Side-chain replacements in a nanobody against an Acidimicrobiaceae methyltransferase

Target, a methyltransferase from an Acidimicrobiaceae bacterium (possibly one domain of it): MLQTPNSGWIDDQFLDPPEQYWRIGPYLVEDETIEEVEKDVFIPFIHRPLSRYVNTLAANGLLVQRMEEPAPPAGFLARAEEYAAASTIPRLLYLRTVKV

Starting binder, a nanobody (VHH): QVQLVESGGGLVQAGGSLRLSCAASRRLSGNYVVAWFRQAPGKEREFVAKIQLGGGYTTYGDSVKGRFTISRDNAEYLVYLQMDSLKPEDTAVYYCAARYNNRPGYRASDFSYWGQGTQVTVSS

The predicted pose of the binder on its target:
């Protein structure tokens, strides 16, 4: 949901104390890209606003009952102290719907 | 595949200036980070500076803050490191590196692409 053109982590040294935060970028612009995230590892990234998913589901008789936004897994966060800020940004979106 | 090539290294007097260039074999999207690292003989590789290509936001290591400036030229697929007020302790091999911007920080082990390095020597 938050992976958009030009999105990414900022390590902001101009703040006191320094802060890390996620730059969302142009969230309302839909986009589809294939990015090389590591050498020879290509991942498709498909961005749509949250409203696109919720409204499309509703138009098909699927109403959202519950939403979950988990942080990155503990295994990822444990790989480096620098990743601590990542615990505050959701990695996944889960939707539970009911058919009407 | 991304290939990175550094240039602009050399010998310079203390107090002098030098500009390094990093050329990428293709345009990197704004979701990438380009960084400079350096390694002096007998020392571990040290973070120097990074630029997030989306938005141009920059971060510097403490030892170079205020003296070095990282920048980019989108038209040329180039990232620069302007090094001013050079000191003998800046002597090192300087490496350009790049990664996808999917995690915070500047750990060298997080970078997927590395150039061959360019030598910078600062004499007294």
């Amino acid at each position: 949901m938050l992976q958009t053109p030009n999105s990414g982590w900022i390590d902001d040294q101009f703040l006191d104390p320094p802060e890390q935060y996620w730059r969302i970028g142009p969230y309302l612009v839909e986009d589809e890209t294939i990015e090389e995230v590591e050498k020879d590892v290509f991942i498709p990234f498909i961005h749509r606003p949250l409203s696109r998913y919720v409204n499309t589901l509703a138009a098909n008789g699927l109403l959202v009952q519950r939403m979950e936004e988990p942080a990155p897994p503990a295994g990822f966060l444990a790989r480096a102290e620098e990743y601590a800020a990542a615990s505050t940004i959701p990695r996944l979106l889960y939707l539970r719907t009911v058919k009407v | 595949q991304v290939q990175l090539v550094e240039s602009g290294g050399g010998l310079v007097q203390a107090g002098g200036s030098l500009r390094l260039s990093c050329a990428a074999s293709r345009r990197l999207s704004g979701n990438y980070v380009v960084a400079w690292f350096r390694q002096a003989p007998g020392k571990e590789r040290e973070f120097v500076a990074k630029i997030q290509l989306g938005g141009g936001y920059t971060t510097y290591g403490d030892s170079v803050k205020g003296r070095f400036t990282i920048s980019r030229d989108n038209a040329e697929y180039l990232v620069y490191l302007q090094m001013d007020s050079l000191k003998p302790e800046d002597t090192a091999v300087y490496y350009c590196a790049a990664r996808y911007n999917n995690r915070p920080g500047y750990r060298a082990s997080d970078f997927s692409y590395w150039g061959q390095g360019t030598q910078v020597t600062v004499s007294s």

The site comprised the target's loop from Gln3 to Ser7, strands carrying Trp9 to Asp12 and Glu35 to Glu38, and a helical patch around Tyr83. The binder's CDR1 met the loop and the glutamates, CDR2 lay near target Ile10 to Gln13, and CDR3 spanned the strands and the helical patch. Residues are numbered sequentially along each chain, without an antibody numbering scheme. All structures and changes in binding were computed, and none was checked by measurement. Each variant was made from the running best, initially the starting binder, and compared with it.

1. Replacing Asn31 with Gln and Gly105 with Ser was predicted to be very harmful to binding. The variant could not be placed reliably on the target. Binder Asn31 had hydrogen-bonded along the target's Thr4 to Ser7 loop, and the Gly105 backbone to target Asp11. A longer amide or a new side chain might have disturbed these close approaches, but the pairing left the cause open.

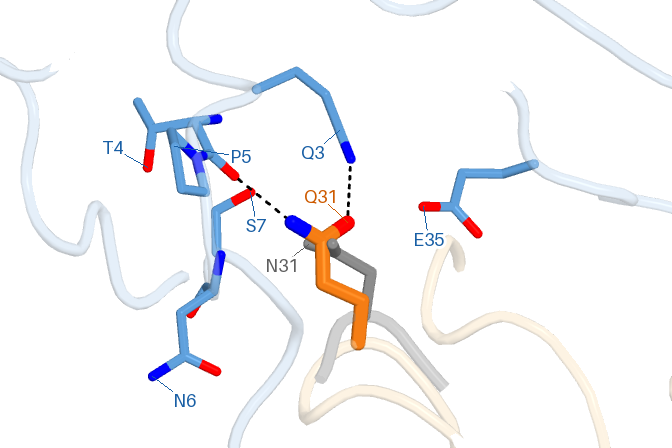
Asn31 to Gln beside target Gln3 to Ser7 and Glu35, with the old side chain gray, the new one orange and target residues blue. These views use one predicted model apiece and draw its polar contacts as dashes; the text follows the consensus of the predictions, so the two can differ.

2. Introducing Tyr100 to Ile and Pro104 to Thr was expected to lower binding sharply. No dependable binding mode emerged. Binder Tyr100 had rested against target Gln3, Glu35, Val37 and Phe45, and Pro104 against target Trp9, Gln20 and Tyr83. Both rings gave way to branched side chains, which may have fitted these surfaces poorly.

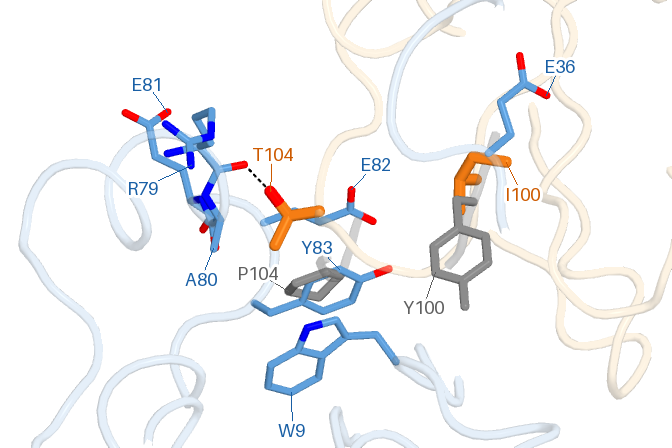
Pro104 to Thr and Tyr100 to Ile, with target Trp9, Glu36 and Arg79 to Tyr83.

3. With Tyr100 to Glu and Tyr113 to Asp, the binder likely ranked far below the running best. Its position on the target was uncertain. The binder's tyrosines had touched target Glu35 and Glu36 respectively, so the replacements probably combined lost aromatic contact with repulsion from an already acidic strand.

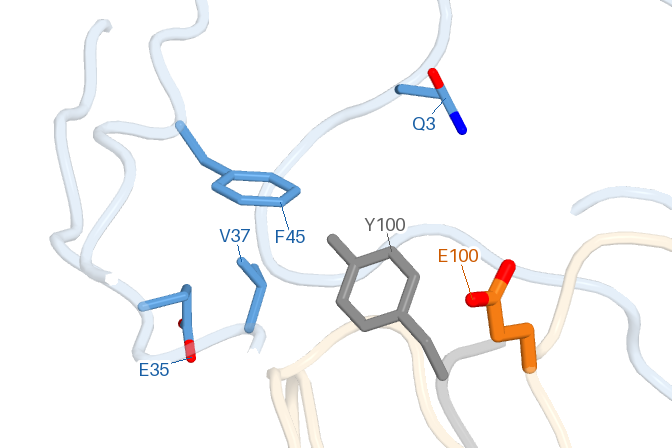
Tyr100 to Glu, with target Gln3, Glu35, Val37 and Phe45.

4. For predicted binding, Asn31 to Phe was harmful. The binder's new ring lay against target Gln3, Thr4 and Glu35, but could not reproduce the asparagine's hydrogen bonds to the target's Ser7 side chain and the backbone of Thr4, Asn6 and Ser7. New bonds elsewhere, to target Arg23 and Glu38, did not compensate. This exposed stretch of backbone appeared to suit a small polar partner.

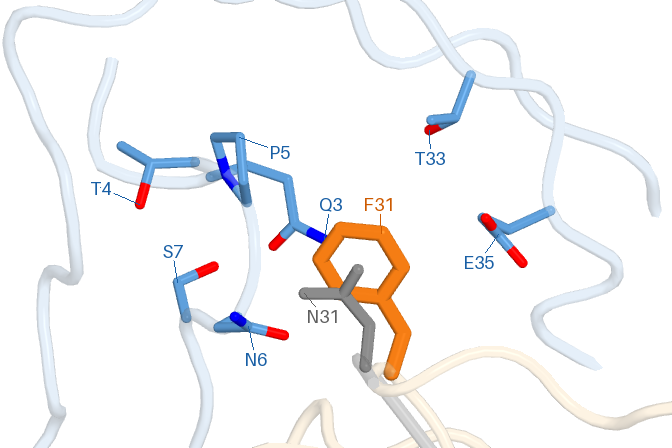
Asn31 to Phe, with target Gln3 to Ser7, Thr33 and Glu35.

5. Introducing Tyr57 to Trp and Tyr100 to Phe was predicted to raise binding, and the variant became the running best. Binder Tyr57 had touched only target Ile10, whereas the larger indole also reached target Asp12 and Phe14, with a hydrogen bond to the Asp11 backbone. Binder Phe100 kept the tyrosine's packing but lost its hydrogen bond to target Gln3. The wider coverage at 57 was a plausible source of the gain, though this variant alone could not establish that. Both replacements were carried forward.

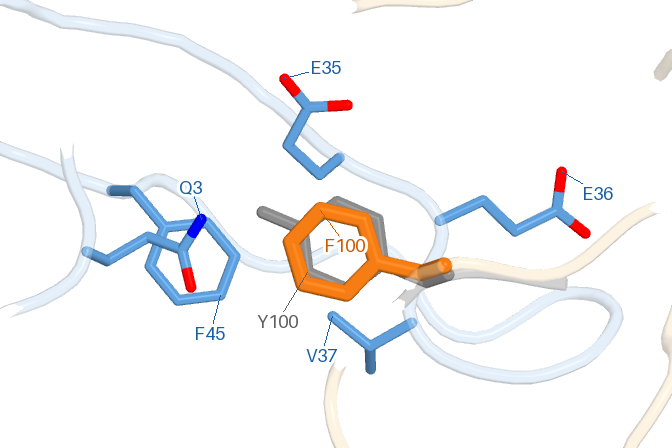
Tyr100 to Phe, with target Gln3, Glu35 to Val37 and Phe45.

6. With Tyr32 to Met and Asn101 to Arg, the binder likely fell well below the running best. Binder Met32 found no lasting contact where the tyrosine had bonded to the backbone of target Glu36. Binder Arg101 gave up the asparagine's hold on target Trp9 and reached toward target Thr4, Ser7 and Glu35, forming a salt bridge with the last. Binder Ser29 and Asn31 lost bonds to those same residues, suggesting that the arginine competed with its neighbours.

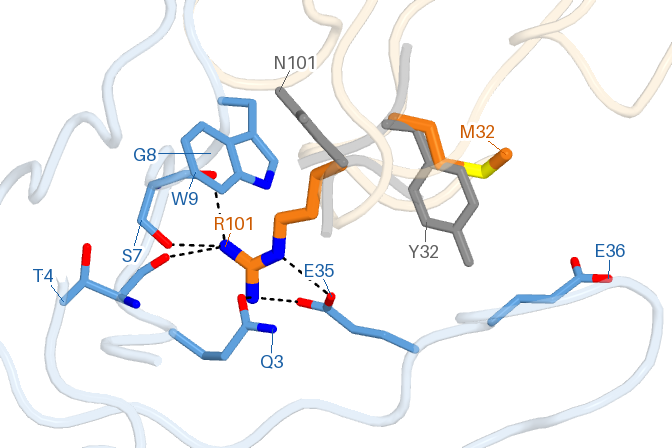
Asn101 to Arg and Tyr32 to Met, with target Gln3, Thr4, Ser7 to Trp9, Glu35 and Glu36.

7. The pair Asn31 to Gln and Lys50 to Ala was modelled as harmful to binding. Binder Gln31 bonded to target Gln3, Thr4 and Pro5 but let go of Ser7. Binder Ala50 could not replace the lysine's salt bridge with target Asp11, and binder Gly105 also lost its bond to that aspartate. Either replacement could have been responsible. Since Gln31 allowed a defined complex here, Ser105 became the stronger suspect in variant 1.

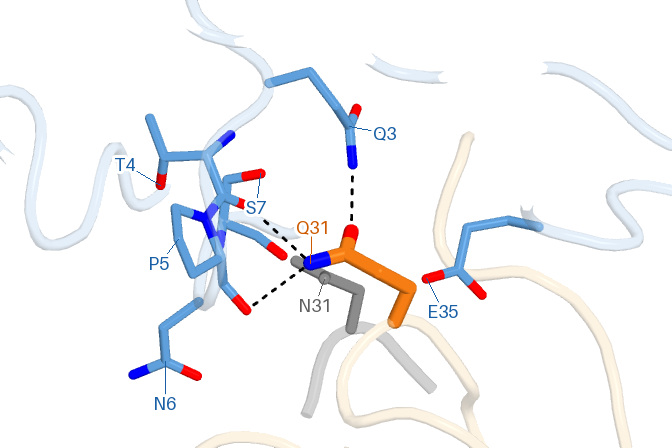
Asn31 to Gln, with target Gln3 to Ser7 and Glu35.

8. Introducing Phe100 to Gln and Arg107 to Val was expected to weaken binding greatly. Binder Gln100 touched only target Glu36, leaving the patch around Val37 and Phe45 that the ring had covered. Binder Val107 still met target Glu82 but lacked the arginine's contact with Ala80 and hydrogen bond to Tyr83. Separate parts of the interface thus lost support together, and their shares could not be told apart.

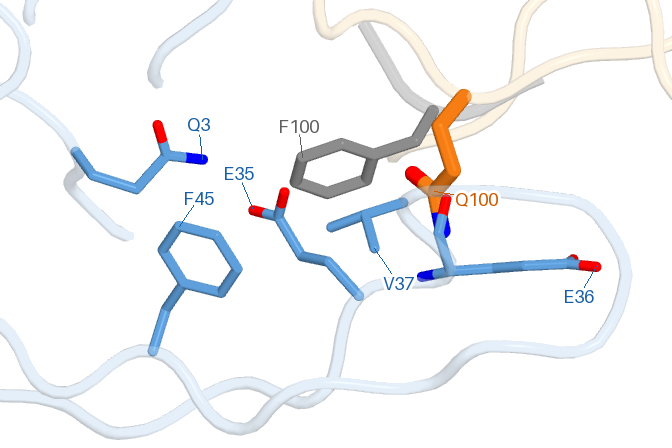
Phe100 to Gln, with target Gln3, Glu35 to Val37 and Phe45.

9. With Thr59 to Val and Arg103 to Lys, the binder likely ranked below the running best. Binder Val59 stayed against target Gln13 and touched Asp11, but had no hydroxyl for the Asp11 backbone. Binder Lys103 kept the salt bridge that the arginine made with target Glu38 in the running best, but lost the hydrogen bond to target Tyr83. Preserving shape and charge seemed insufficient when hydrogen bonds were given up.

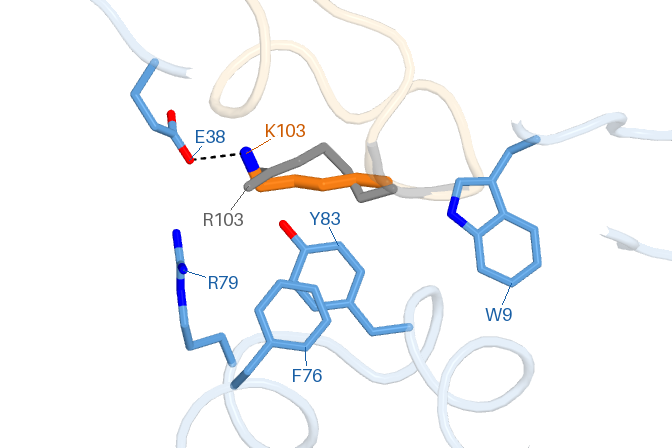
Arg103 to Lys, with target Trp9, Glu38, Phe76, Arg79 and Tyr83.

10. Arg107 to Thr was harmful to predicted binding. Binder Thr107 hydrogen-bonded to target Glu82 but no longer reached Ala80 or Tyr83. Binder Asp110 also came close to that glutamate, which suggested that the arginine had supplied both length and a useful positive charge between acidic groups.

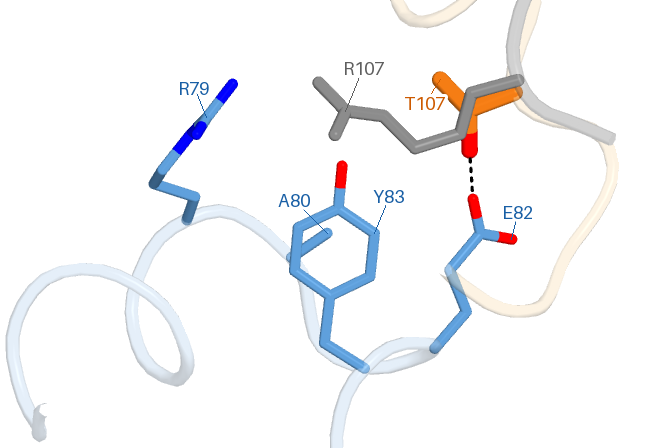
Arg107 to Thr, with target Arg79, Ala80, Glu82 and Tyr83.

11. Introducing Arg107 to Tyr was predicted to lower binding. The binder's new ring leaned on target Glu82 alone, while binder Arg103 lost its hydrogen bond to target Tyr83 and Asp110 its packing there. Bulk was apparently no substitute for a flexible, charged side chain.

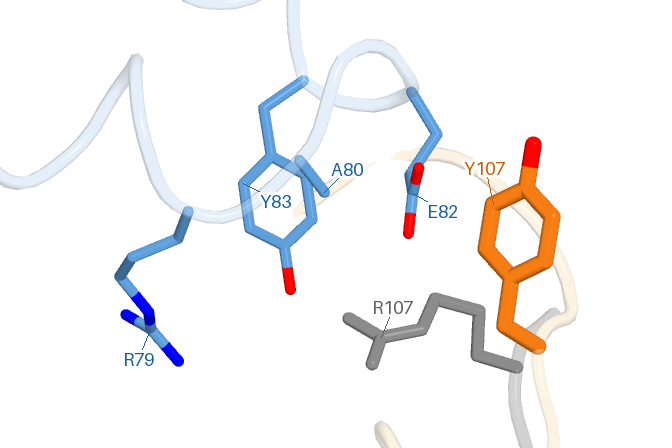
Arg107 to Tyr, with target Arg79, Ala80, Glu82 and Tyr83.

12. With Trp57 to Tyr and Arg107 to His, the binder likely dropped far below the running best. The restored binder Tyr57 again touched only target Ile10, giving up Asp11, Asp12 and Phe14. Binder His107 bonded to target Glu82 but missed Ala80 and Tyr83. The large decline may have reflected both losses.

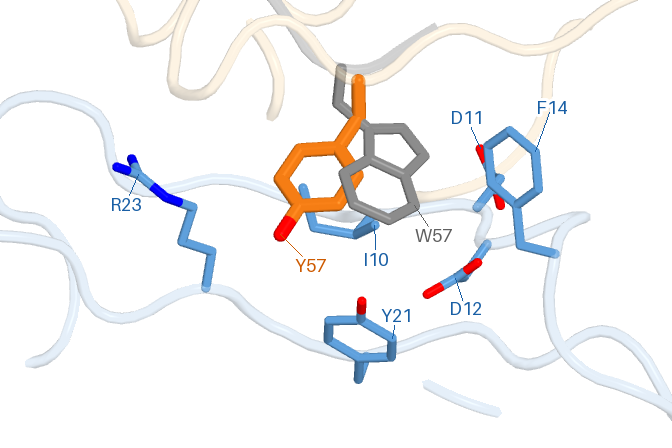
Trp57 to Tyr, with target Ile10 to Asp12, Phe14, Tyr21 and Arg23.

13. For predicted binding, Phe100 to Tyr was inconsequential, and the running best kept Phe100. The binder's restored hydroxyl bonded to target Gln3, and the ring covered the same residues as before. The ring therefore seemed to matter more than the hydroxyl. This variant differed from the start only by Trp57, which pointed to that replacement as the source of the gain in variant 5.

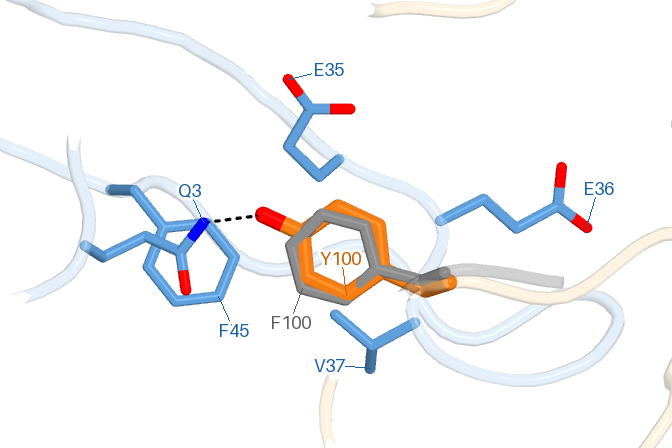
Phe100 to Tyr, with target Gln3, Glu35 to Val37 and Phe45.

14. Introducing Gly54 to Phe and Tyr113 to His was expected to reduce binding. Binder Phe54 settled against target Asn6 and Arg23, but the glycine's backbone bond to Arg23 disappeared. Binder His113 touched target Glu36 and Lys39 without the tyrosine's hydrogen bond to Glu36. Binder Asn31 and Gln52 also lost bonds to the target's Asn6 and Ser7 segment, perhaps because the added ring crowded it.

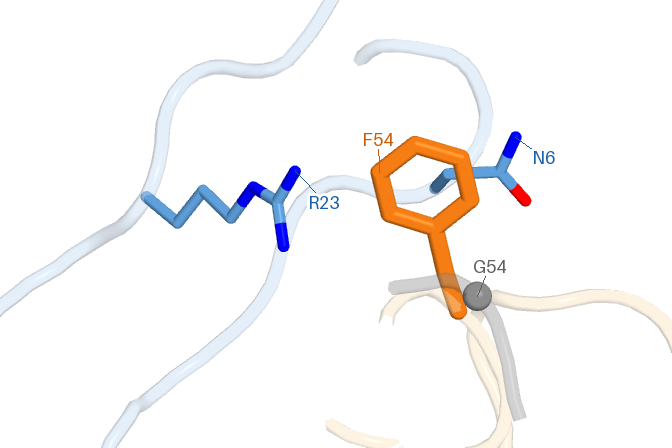
Gly54 to Phe, with target Asn6 and Arg23.

15. With Pro104 to Leu, the binder likely ranked far below the running best. The modelling did not settle on a credible complex. Binder Pro104 had nestled among target Trp9, Gln20 and Tyr83. Leucine is also nonpolar, so the loss suggested a need for proline's compact shape or its restraint on the CDR3 backbone.

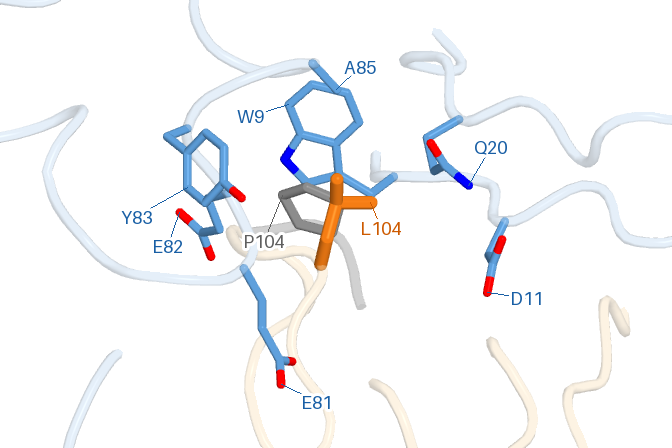
Pro104 to Leu, with target Trp9, Asp11, Gln20, Glu81 to Tyr83 and Ala85.

16. Together, Asn31 to Thr and Arg107 to Glu were predicted to be very harmful to binding. Binder Thr31 only grazed the target loop to which the asparagine had bonded. Binder Glu107 made scant contact with target Glu82, as might be expected of like charges. Being small and polar did not appear sufficient at 31, although its effect could not be separated from the charge reversal.

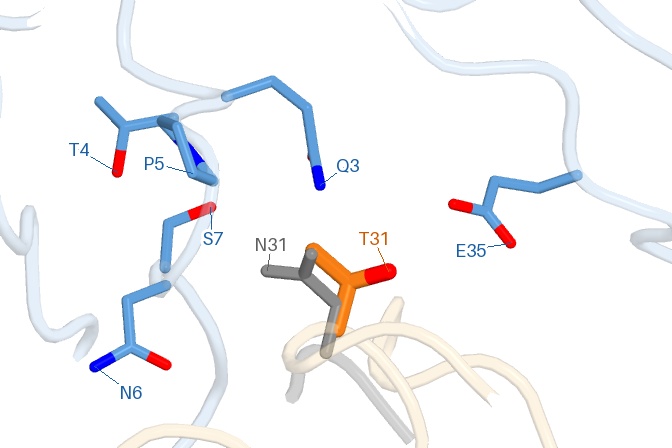
Asn31 to Thr, with target Gln3 to Ser7 and Glu35.

17. Introducing Pro104 to Gly was expected to lower binding steeply. Binder Gly104 merely brushed target Trp9, Glu82 and Tyr83, and binder Lys50 traded its salt bridge with target Asp11 for a hydrogen bond to Tyr83. With both larger and smaller residues faring badly, proline probably served both to fill this space and to hold the loop's shape.

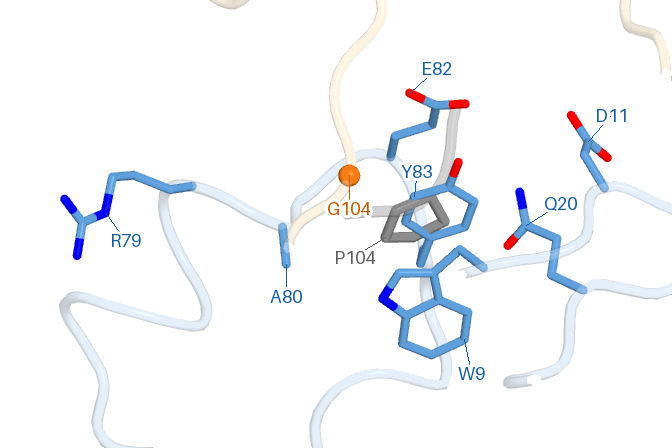
Pro104 to Gly, with target Trp9, Asp11, Gln20, Arg79, Ala80, Glu82 and Tyr83.

18. With Asn101 to Lys and Asn102 to Tyr, the binder likely ranked well below the running best. No trustworthy placement was found. The binder's asparagines had bonded to the backbone of target Trp9 and Val37 respectively. Larger side chains may not have fitted so close to these strands, but neither replacement was tested alone.

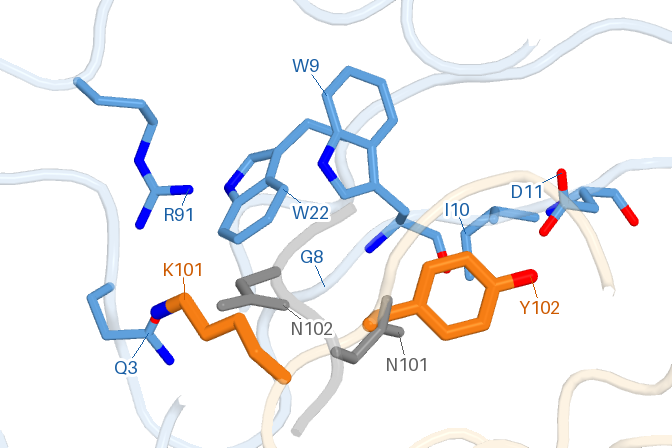
Asn101 to Lys and Asn102 to Tyr, laid onto the earlier design's pose, with target Gln3, Gly8 to Asp11, Trp22 and Arg91.

19. For predicted binding, Tyr32 to Trp was beneficial, and the variant became the running best. Binder Tyr32 had bonded to the backbone of target Glu36, whereas the tryptophan lay against Glu36 and hydrogen-bonded to Glu35. Binder Tyr113 also gained contact with target Lys39. The indole probably suited this acidic strand by offering a broad face and a hydrogen-bond donor together.

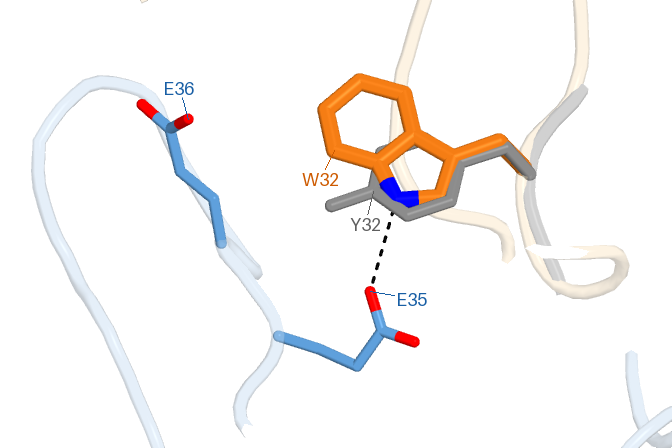
Tyr32 to Trp, with target Glu35 and Glu36.

Variant 19 was the best overall, carrying Tyr32 to Trp, Tyr57 to Trp and Tyr100 to Phe. It was predicted to bind far better than the starting binder, with a confidently modelled interface.

Final binder: QVQLVESGGGLVQAGGSLRLSCAASRRLSGNWVVAWFRQAPGKEREFVAKIQLGGGWTTYGDSVKGRFTISRDNAEYLVYLQMDSLKPEDTAVYYCAARFNNRPGYRASDFSYWGQGTQVTVSS

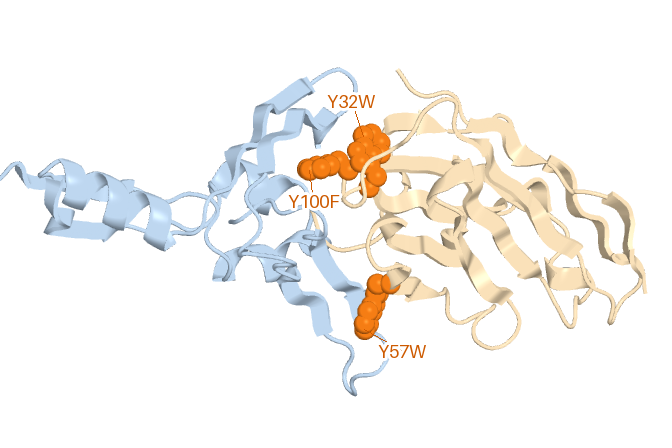
The whole final complex, with the target pale blue, the binder pale orange and the side chains that differ from the start as orange spheres.

The predictions favored large aromatic side chains where the target offered extra surface: tryptophan at binder position 57, over target Ile10 to Phe14, and at 32, beside target Glu35 and Glu36. At 100, phenylalanine and tyrosine served about equally against target Val37 and Phe45. Single replacements supported keeping binder Asn31 for the target's loop backbone, Pro104 between target Trp9 and Tyr83, and Arg107 alongside target Glu82 and Tyr83.

Less certainly, because the evidence came from paired replacements, the predictions favored retaining binder Lys50, Thr59 and Gly105 around target Asp11, Asn101 and Asn102 against the strand backbones, Arg103 between target Glu38 and Tyr83, Tyr113 at target Glu36, and glycine at 54. They argued against adding acidic side chains near the target's glutamates, removing the aromatic ring at 100, and trading existing backbone hydrogen bonds for bulk.